The surface that this antibody Fv covered, on the carrier domain of malformin synthetase MlfA from Aspergillus homomorphus, was made of short helical stretches and adjoining loops. The helices displayed aromatic and aliphatic side chains among a few polar ones, while the loops were rich in glycine and aspartate.

Target sequence: MPSTAAERKMQELVATVLGRGVSEIGMDDSFFYLGGDSVQAMRLVAEGRHQGLALSLRAIFDAPRLGDLAYRTTNLV

Starting Fv: VH: QVELVQSGAEVKKPGESLKISCKGSGYNFNLYFVGWVRQAPGKGLEWMGIILIVESIIRYSPSFQGQVTISADKSISTAYLQWSSLKASDTAMYYCATGRGPFSRLLYWGQGTLVTVSS VL: DIALTQPASVSGSPGQSITISCTGTSSDVRVWNFVSWYQQHPGKAPKLMIYDVSKRPSGVSNRFSGSKSGNTASLTISGLQAEDEADYYCSSPGRNPTNGVFGGGTKLTVL

The predicted pose of the binder on its target:
Amino acid sequence: MPSTAAERKMQELVATVLGRGVSEIGMDDSFFYLGGDSVQAMRLVAEGRHQGLALSLRAIFDAPRLGDLAYRTTNLV
Amino acid sequence: QVELVQSGAEVKKPGESLKISCKGSGYNFNLYFVGWVRQAPGKGLEWMGIILIVESIIRYSPSFQGQVTISADKSISTAYLQWSSLKASDTAMYYCATGRGPFSRLLYWGQGTLVTVSS
Amino acid sequence: DIALTQPASVSGSPGQSITISCTGTSSDVRVWNFVSWYQQHPGKAPKLMIYDVSKRPSGVSNRFSGSKSGNTASLTISGLQAEDEADYYCSSPGRNPTNGVFGGGTKLTVL
Repeated sequence: MPSTAAERKMQELVATVLGRGVSEIGMDDSFFYLGGDSVQAMRLVAEGRHQGLALSLRAIFDAPRLGDLAYRTTNLV
Repeated sequence: QVELVQSGAEVKKPGESLKISCKGSGYNFNLYFVGWVRQAPGKGLEWMGIILIVESIIRYSPSFQGQVTISADKSISTAYLQWSSLKASDTAMYYCATGRGPFSRLLYWGQGTLVTVSS
Repeated sequence: DIALTQPASVSGSPGQSITISCTGTSSDVRVWNFVSWYQQHPGKAPKLMIYDVSKRPSGVSNRFSGSKSGNTASLTISGLQAEDEADYYCSSPGRNPTNGVFGGGTKLTVL
């Protein structure tokens, strides 16, 4: 499902935060449609920022797809 | 013990402003969504909108966007629902409710605030 | 946004099982993974009975169960008791999962 390095990194982060297998995380899924909650969203932001991603709660809240979220966060230099 | 306590009943006239409150205790208020739900007399439940307290991220139901203001003061664990100009059709019970997940997972509810708007 | 349709009323006798349906307009199967059911007694706030189709919050009797099939979710109450007489609402996410939708409600009468 992921086709870019950014998408693969997002997949791994979300899998870690939700306690899921990496293969269960698709780029057409929403964080909330995977069963993510507010605390897990905050944890995703923290883990992403620790790894140098420009994640925010607003971005997660607004993203209909994880692929879109991954695209928006790939502008790190 | 998780508790949501809402402000008292209001009797208002059309055109008046109003701000009602929902105070949370017994949990980490800032980690949760607060949703507002309207119930007109004898009618069903209507979702109005939601706020993620920690960053004041707000989503309104399309039917209520521009009609009300949702806000919060996280230093006192309180969410607000506000009208700038009440209409008679705003007469309803208003509930606040909280949860960590999507709107459909509202685990804890306030007692409700009855707002009556009449000439 | 999506719409959820419930029967206006259902009735049953003590000890029977009854089922309340909730049928929606959304074809997105992922919306149907997050249906919740709320019970509301007169003059009281709603109480979450079922979330994520079939999960019960702590303290909710196992007489309450939920299921789904296609665009329909169902709440089943087994061993019907007088205190089950209430209004019941289904809810789901809207097209945006941060929005919510309620069904119109079903009045359950225990005869």

All structures and outcomes described here were computed by a structure prediction model, not measured, and real binding may differ. Residues are numbered sequentially along each chain, without an antibody numbering scheme, and the binder's are labelled heavy or light.

In the starting design, the first incumbent, the light chain gathered around target Tyr33. The heavy chain covered the stretch from target Asp37 to Met42 and the helix bearing target Leu57, Arg58, Phe61 and Asp62.

Heavy Leu52Lys, in CDR-H2, was a far poorer predicted binder than the start. The leucine had only grazed target Ser38 and Leu57, yet the mutant could not be placed on the target with any confidence. A lysine here may have put an unpaired charge into largely nonpolar surroundings, although no reliable structure was available to confirm that.

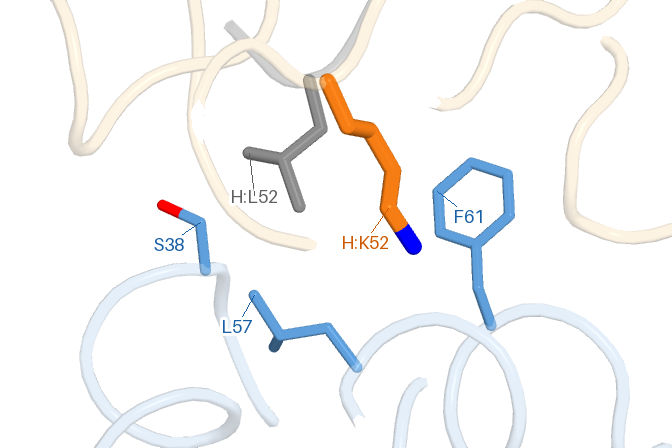
Heavy Leu52Lys is laid onto the earlier design's pose, with the old side chain gray, the new one orange, and target Ser38, Leu57 and Phe61 blue. The close-ups each come from a single predicted structure, whose polar contacts are dashed; the discussion ignores those that don't recur across predictions.

Heavy Gly101Arg, in CDR-H3, gave a better predicted binder and became the incumbent. The glycine had scarcely reached target Asp37, whereas the arginine lay against it. A long, positive side chain plausibly suited this acidic loop, though no salt bridge appeared. The gain came despite light Arg30 losing its hydrogen bond to the target Asp28 backbone and light Pro93 losing its packing against target Tyr33.

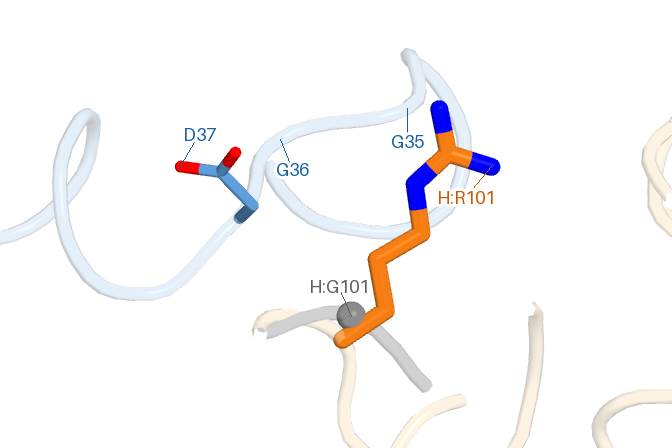
Heavy Gly101Arg is shown with target Gly35, Gly36 and Asp37.

With heavy Leu31Asn, in CDR-H1, predicted binding was about the same, so the incumbent stayed. Like leucine, asparagine rested against target Met42 and made a backbone hydrogen bond to target Ser38. The light Arg30 and Pro93 contacts just lost both returned, without evident benefit.

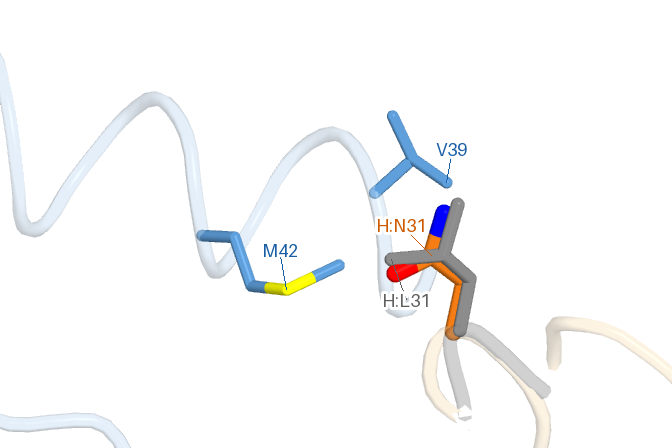
Heavy Leu31Asn appears beside target Val39 and Met42.

Heavy Leu31Trp was likewise a comparable predicted binder and was not kept. The much larger ring preserved the same contacts with target Ser38 and Met42, and light Pro93 again met target Tyr33. A backbone hydrogen bond needs no particular side chain, which may explain the tolerance.

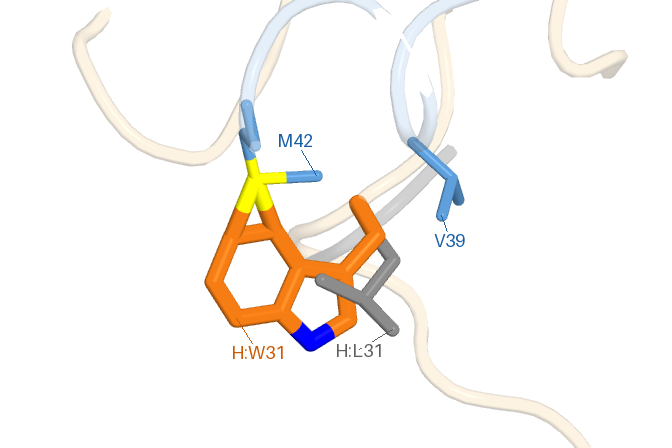
Heavy Leu31Trp is drawn with target Val39 and Met42.

The CDR-L3 replacement light Pro97Ile left predicted binding essentially unchanged, and proline was retained. Proline had touched target Phe32 and Tyr33; isoleucine touched target Phe32 and Phe61, while heavy Arg101 gained contact with target Gly36. Exchanging one aromatic neighbour for another seemed an even trade.

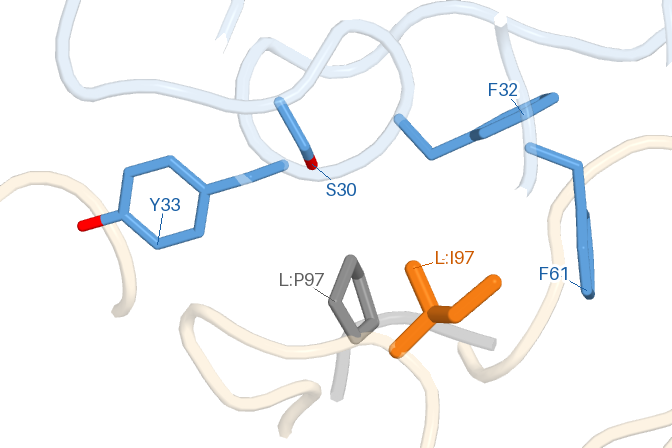
Light Pro97Ile is shown among target Ser30, Phe32, Tyr33 and Phe61.

Heavy Ile57Met, in CDR-H2, was neither a better nor a poorer predicted binder, and was set aside. Methionine covered target Leu57, Arg58 and Phe61 as isoleucine had, although heavy Glu55 lost its contact with target Leu57. A flexible nonpolar chain was apparently an adequate substitute.

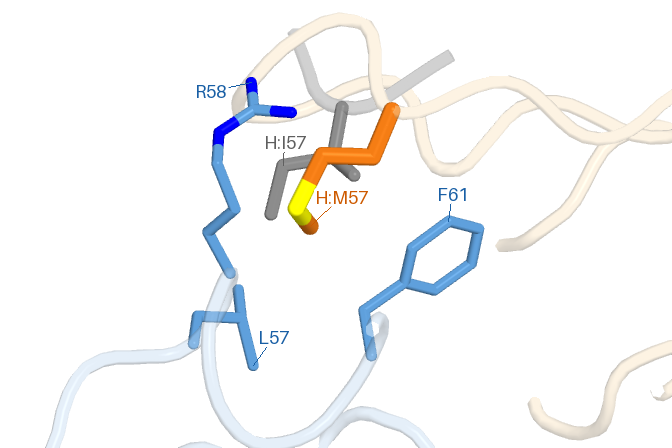
Heavy Ile57Met appears with target Leu57, Arg58 and Phe61.

Next door, heavy Ser56Trp made a poorer predicted binder than the incumbent. Serine had only brushed target Arg58; the mutant formed a backbone hydrogen bond to it and recovered the bond from light Arg30 to target Asp28. These gains did not explain the decline, a reminder that more contacts need not mean a better design.

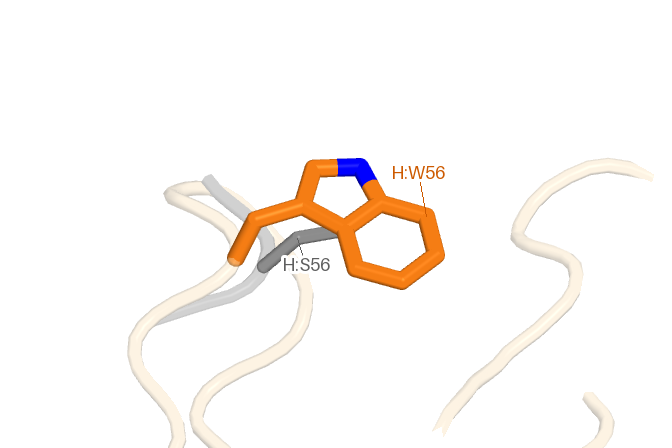
Heavy Ser56Trp is shown with no target residue near enough to be drawn.

Heavy Ile57Leu was a better predicted binder and took over as the incumbent. Its partners were still target Leu57, Arg58 and Phe61, so the contacts alone gave no reason. Since isoleucine, methionine and leucine are all nonpolar, the advantage probably lay in shape: leucine branches one carbon farther from the backbone than isoleucine and may have fitted the helix more snugly.

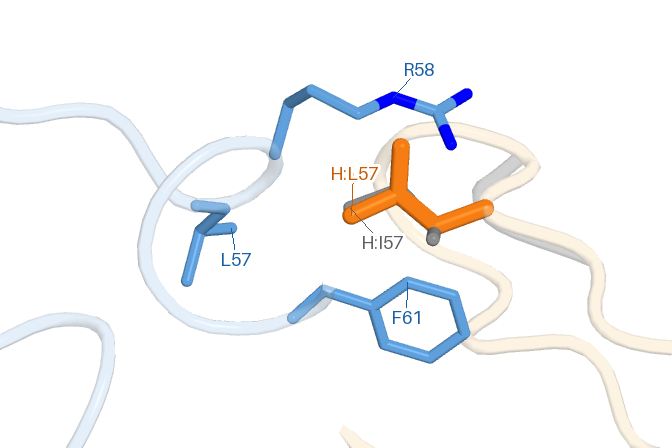
Heavy Ile57Leu is drawn against target Leu57, Arg58 and Phe61.

Heavy Tyr32Gly, in CDR-H1, produced a far poorer predicted binder. Both residues made only marginal contact with target Ser38, but the surroundings changed. Heavy Phe33 came away from target Phe32 and Phe61, and heavy Arg100 stopped packing against target Asp37. New contacts with target Phe61, from heavy Leu52 and light Asn96, did not compensate. The tyrosine probably braced the binding loops, a job that a flexible glycine could not do.

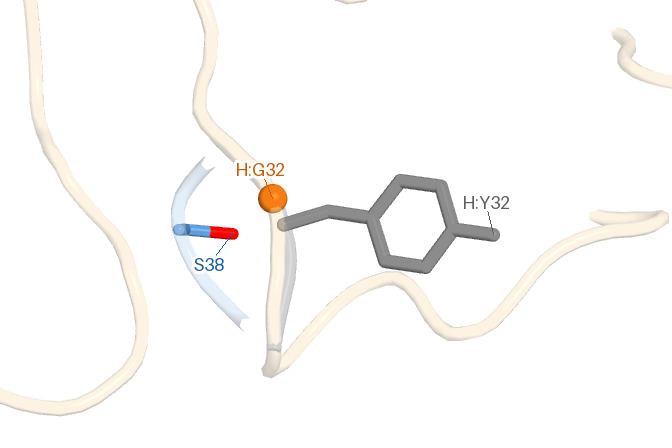
Heavy Tyr32Gly is shown near target Ser38.

Light Phe34Leu, in CDR-L1, yielded a better predicted binder, the new incumbent. Phenylalanine had spanned target Tyr33, Leu34 and Gly35, while leucine touched only Tyr33, and light Arg95 gained a backbone hydrogen bond to that tyrosine. The smaller side chain may have let CDR-L3 settle more favourably around it.

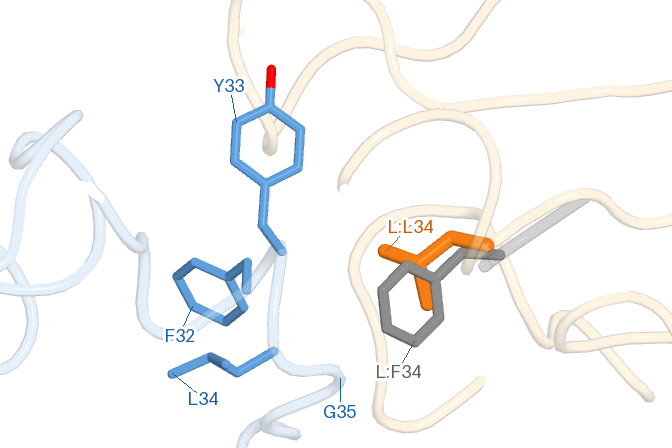
Light Phe34Leu appears with target Phe32, Tyr33, Leu34 and Gly35.

The same chemical change in CDR-H1, heavy Phe33Leu, gave a poorer predicted binder. The ring had lain against target Phe32, Ser38 and Phe61, but leucine only skimmed the latter two. Heavy Leu31 picked up target Val39, which was not enough. This position seemed to need the reach and flat face of an aromatic ring to engage both target phenylalanines.

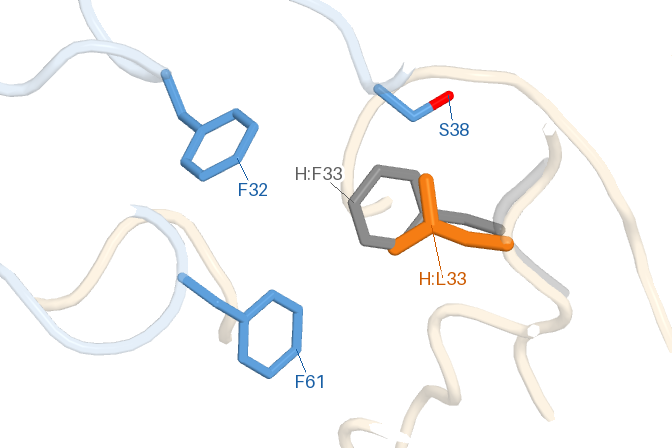
Heavy Phe33Leu is drawn with target Phe32, Ser38 and Phe61.

As a predicted binder, the CDR-L3 mutant light Asn96Glu was level with the incumbent and did not displace it. Asparagine had grazed target Tyr33, and glutamate grazed target Tyr33 and Pro64, finding no partner for its charge. Light Val31 lost contact with target Tyr33, and light Pro97 with target Ser30, at no apparent net cost.

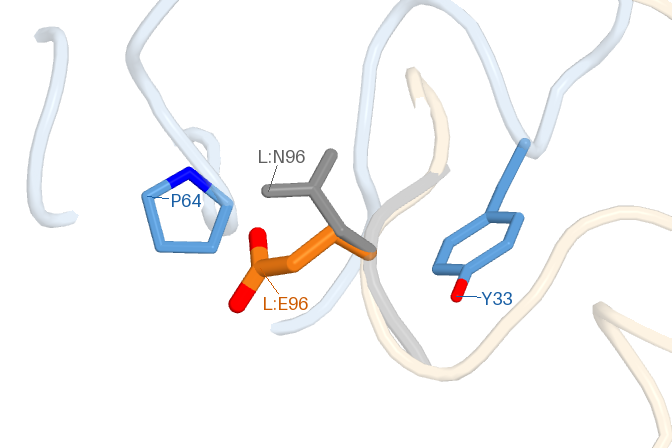
Light Asn96Glu is shown near target Tyr33 and Pro64.

Heavy Leu31Ser made no appreciable difference to predicted binding, and leucine stayed. Even this small residue kept the backbone hydrogen bond to target Ser38 and the contact with target Met42, which heavy Val54 now also reached. Together with asparagine and tryptophan, it suggested that size and polarity mattered little here.

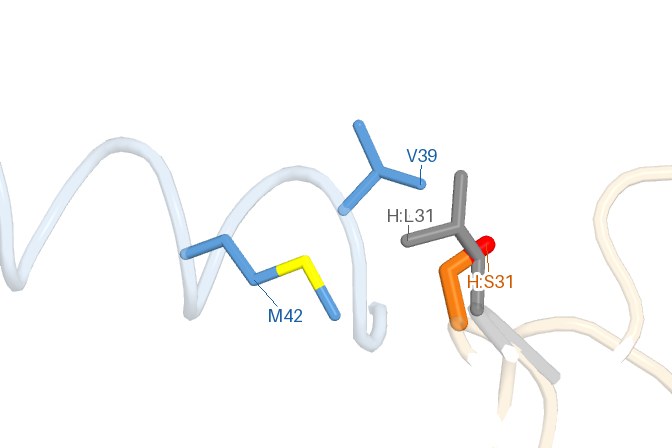
Heavy Leu31Ser appears alongside target Val39 and Met42.

In CDR-H2, heavy Arg59Leu was a poorer predicted binder. Arginine had formed a salt bridge with target Asp62, hydrogen-bonded to the backbone of target Phe61 and leaned on that residue. Leucine kept only the nonpolar contact, and light Pro97 slipped off target Phe32. The missing polar interactions were the likeliest cause.

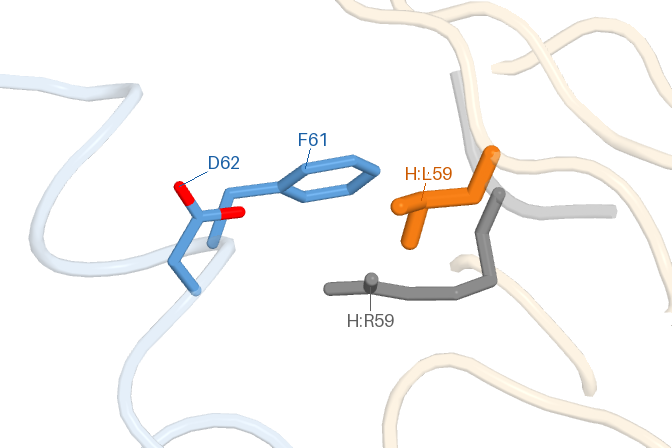
Heavy Arg59Leu is drawn with target Phe61 and Asp62.

Light Pro93Trp, in CDR-L3, resulted in a poorer predicted binder than the incumbent. Tryptophan kept the proline's contact with target Tyr33 and added target Phe32, but light Thr98 lost its own contact with that phenylalanine. The bulky ring may have crowded its neighbour, or the loop may have depended on proline's rigidity.

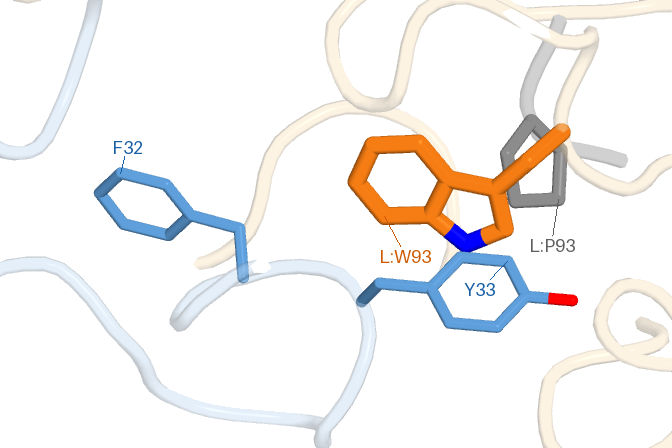
Light Pro93Trp is shown beside target Phe32 and Tyr33.

The best design overall carried heavy Ile57Leu/Gly101Arg and light Phe34Leu. It was a far better predicted binder than the start, and its interface was modelled with confidence.

Final Fv: VH: QVELVQSGAEVKKPGESLKISCKGSGYNFNLYFVGWVRQAPGKGLEWMGIILIVESLIRYSPSFQGQVTISADKSISTAYLQWSSLKASDTAMYYCATGRRPFSRLLYWGQGTLVTVSS VL: DIALTQPASVSGSPGQSITISCTGTSSDVRVWNLVSWYQQHPGKAPKLMIYDVSKRPSGVSNRFSGSKSGNTASLTISGLQAEDEADYYCSSPGRNPTNGVFGGGTKLTVL

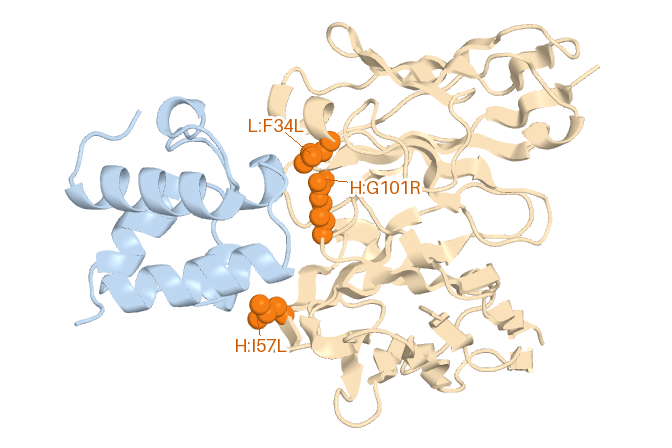
The whole final complex is shown with the target pale blue, the binder pale orange, and the side chains of heavy Ile57Leu/Gly101Arg and light Phe34Leu as orange spheres.

On the target's nonpolar patches, the predictions favoured fit over bulk: an aromatic ring at heavy 33 against target Phe32 and Phe61, leucine at heavy 57 against target Leu57, Arg58 and Phe61, and leucine at light 34 beside target Tyr33. That tyrosine was also held by light Pro93 and by backbone hydrogen bonds from light Gly94 and Arg95. Near the aspartates the predictions favoured arginine, at heavy 59 for the salt bridge with target Asp62 and at heavy 101 along target Gly35 and Asp37, next to the untested heavy Arg100.

Heavy 31 accepted very different side chains, and light 96 and 97 each tolerated the one replacement tried. The changes to avoid, by these predictions, were lysine at heavy 52 and glycine at heavy 32 above all, even though the original residues hardly touched the target, followed by tryptophan at heavy 56 or light 93 and leucine in place of heavy Phe33 or Arg59.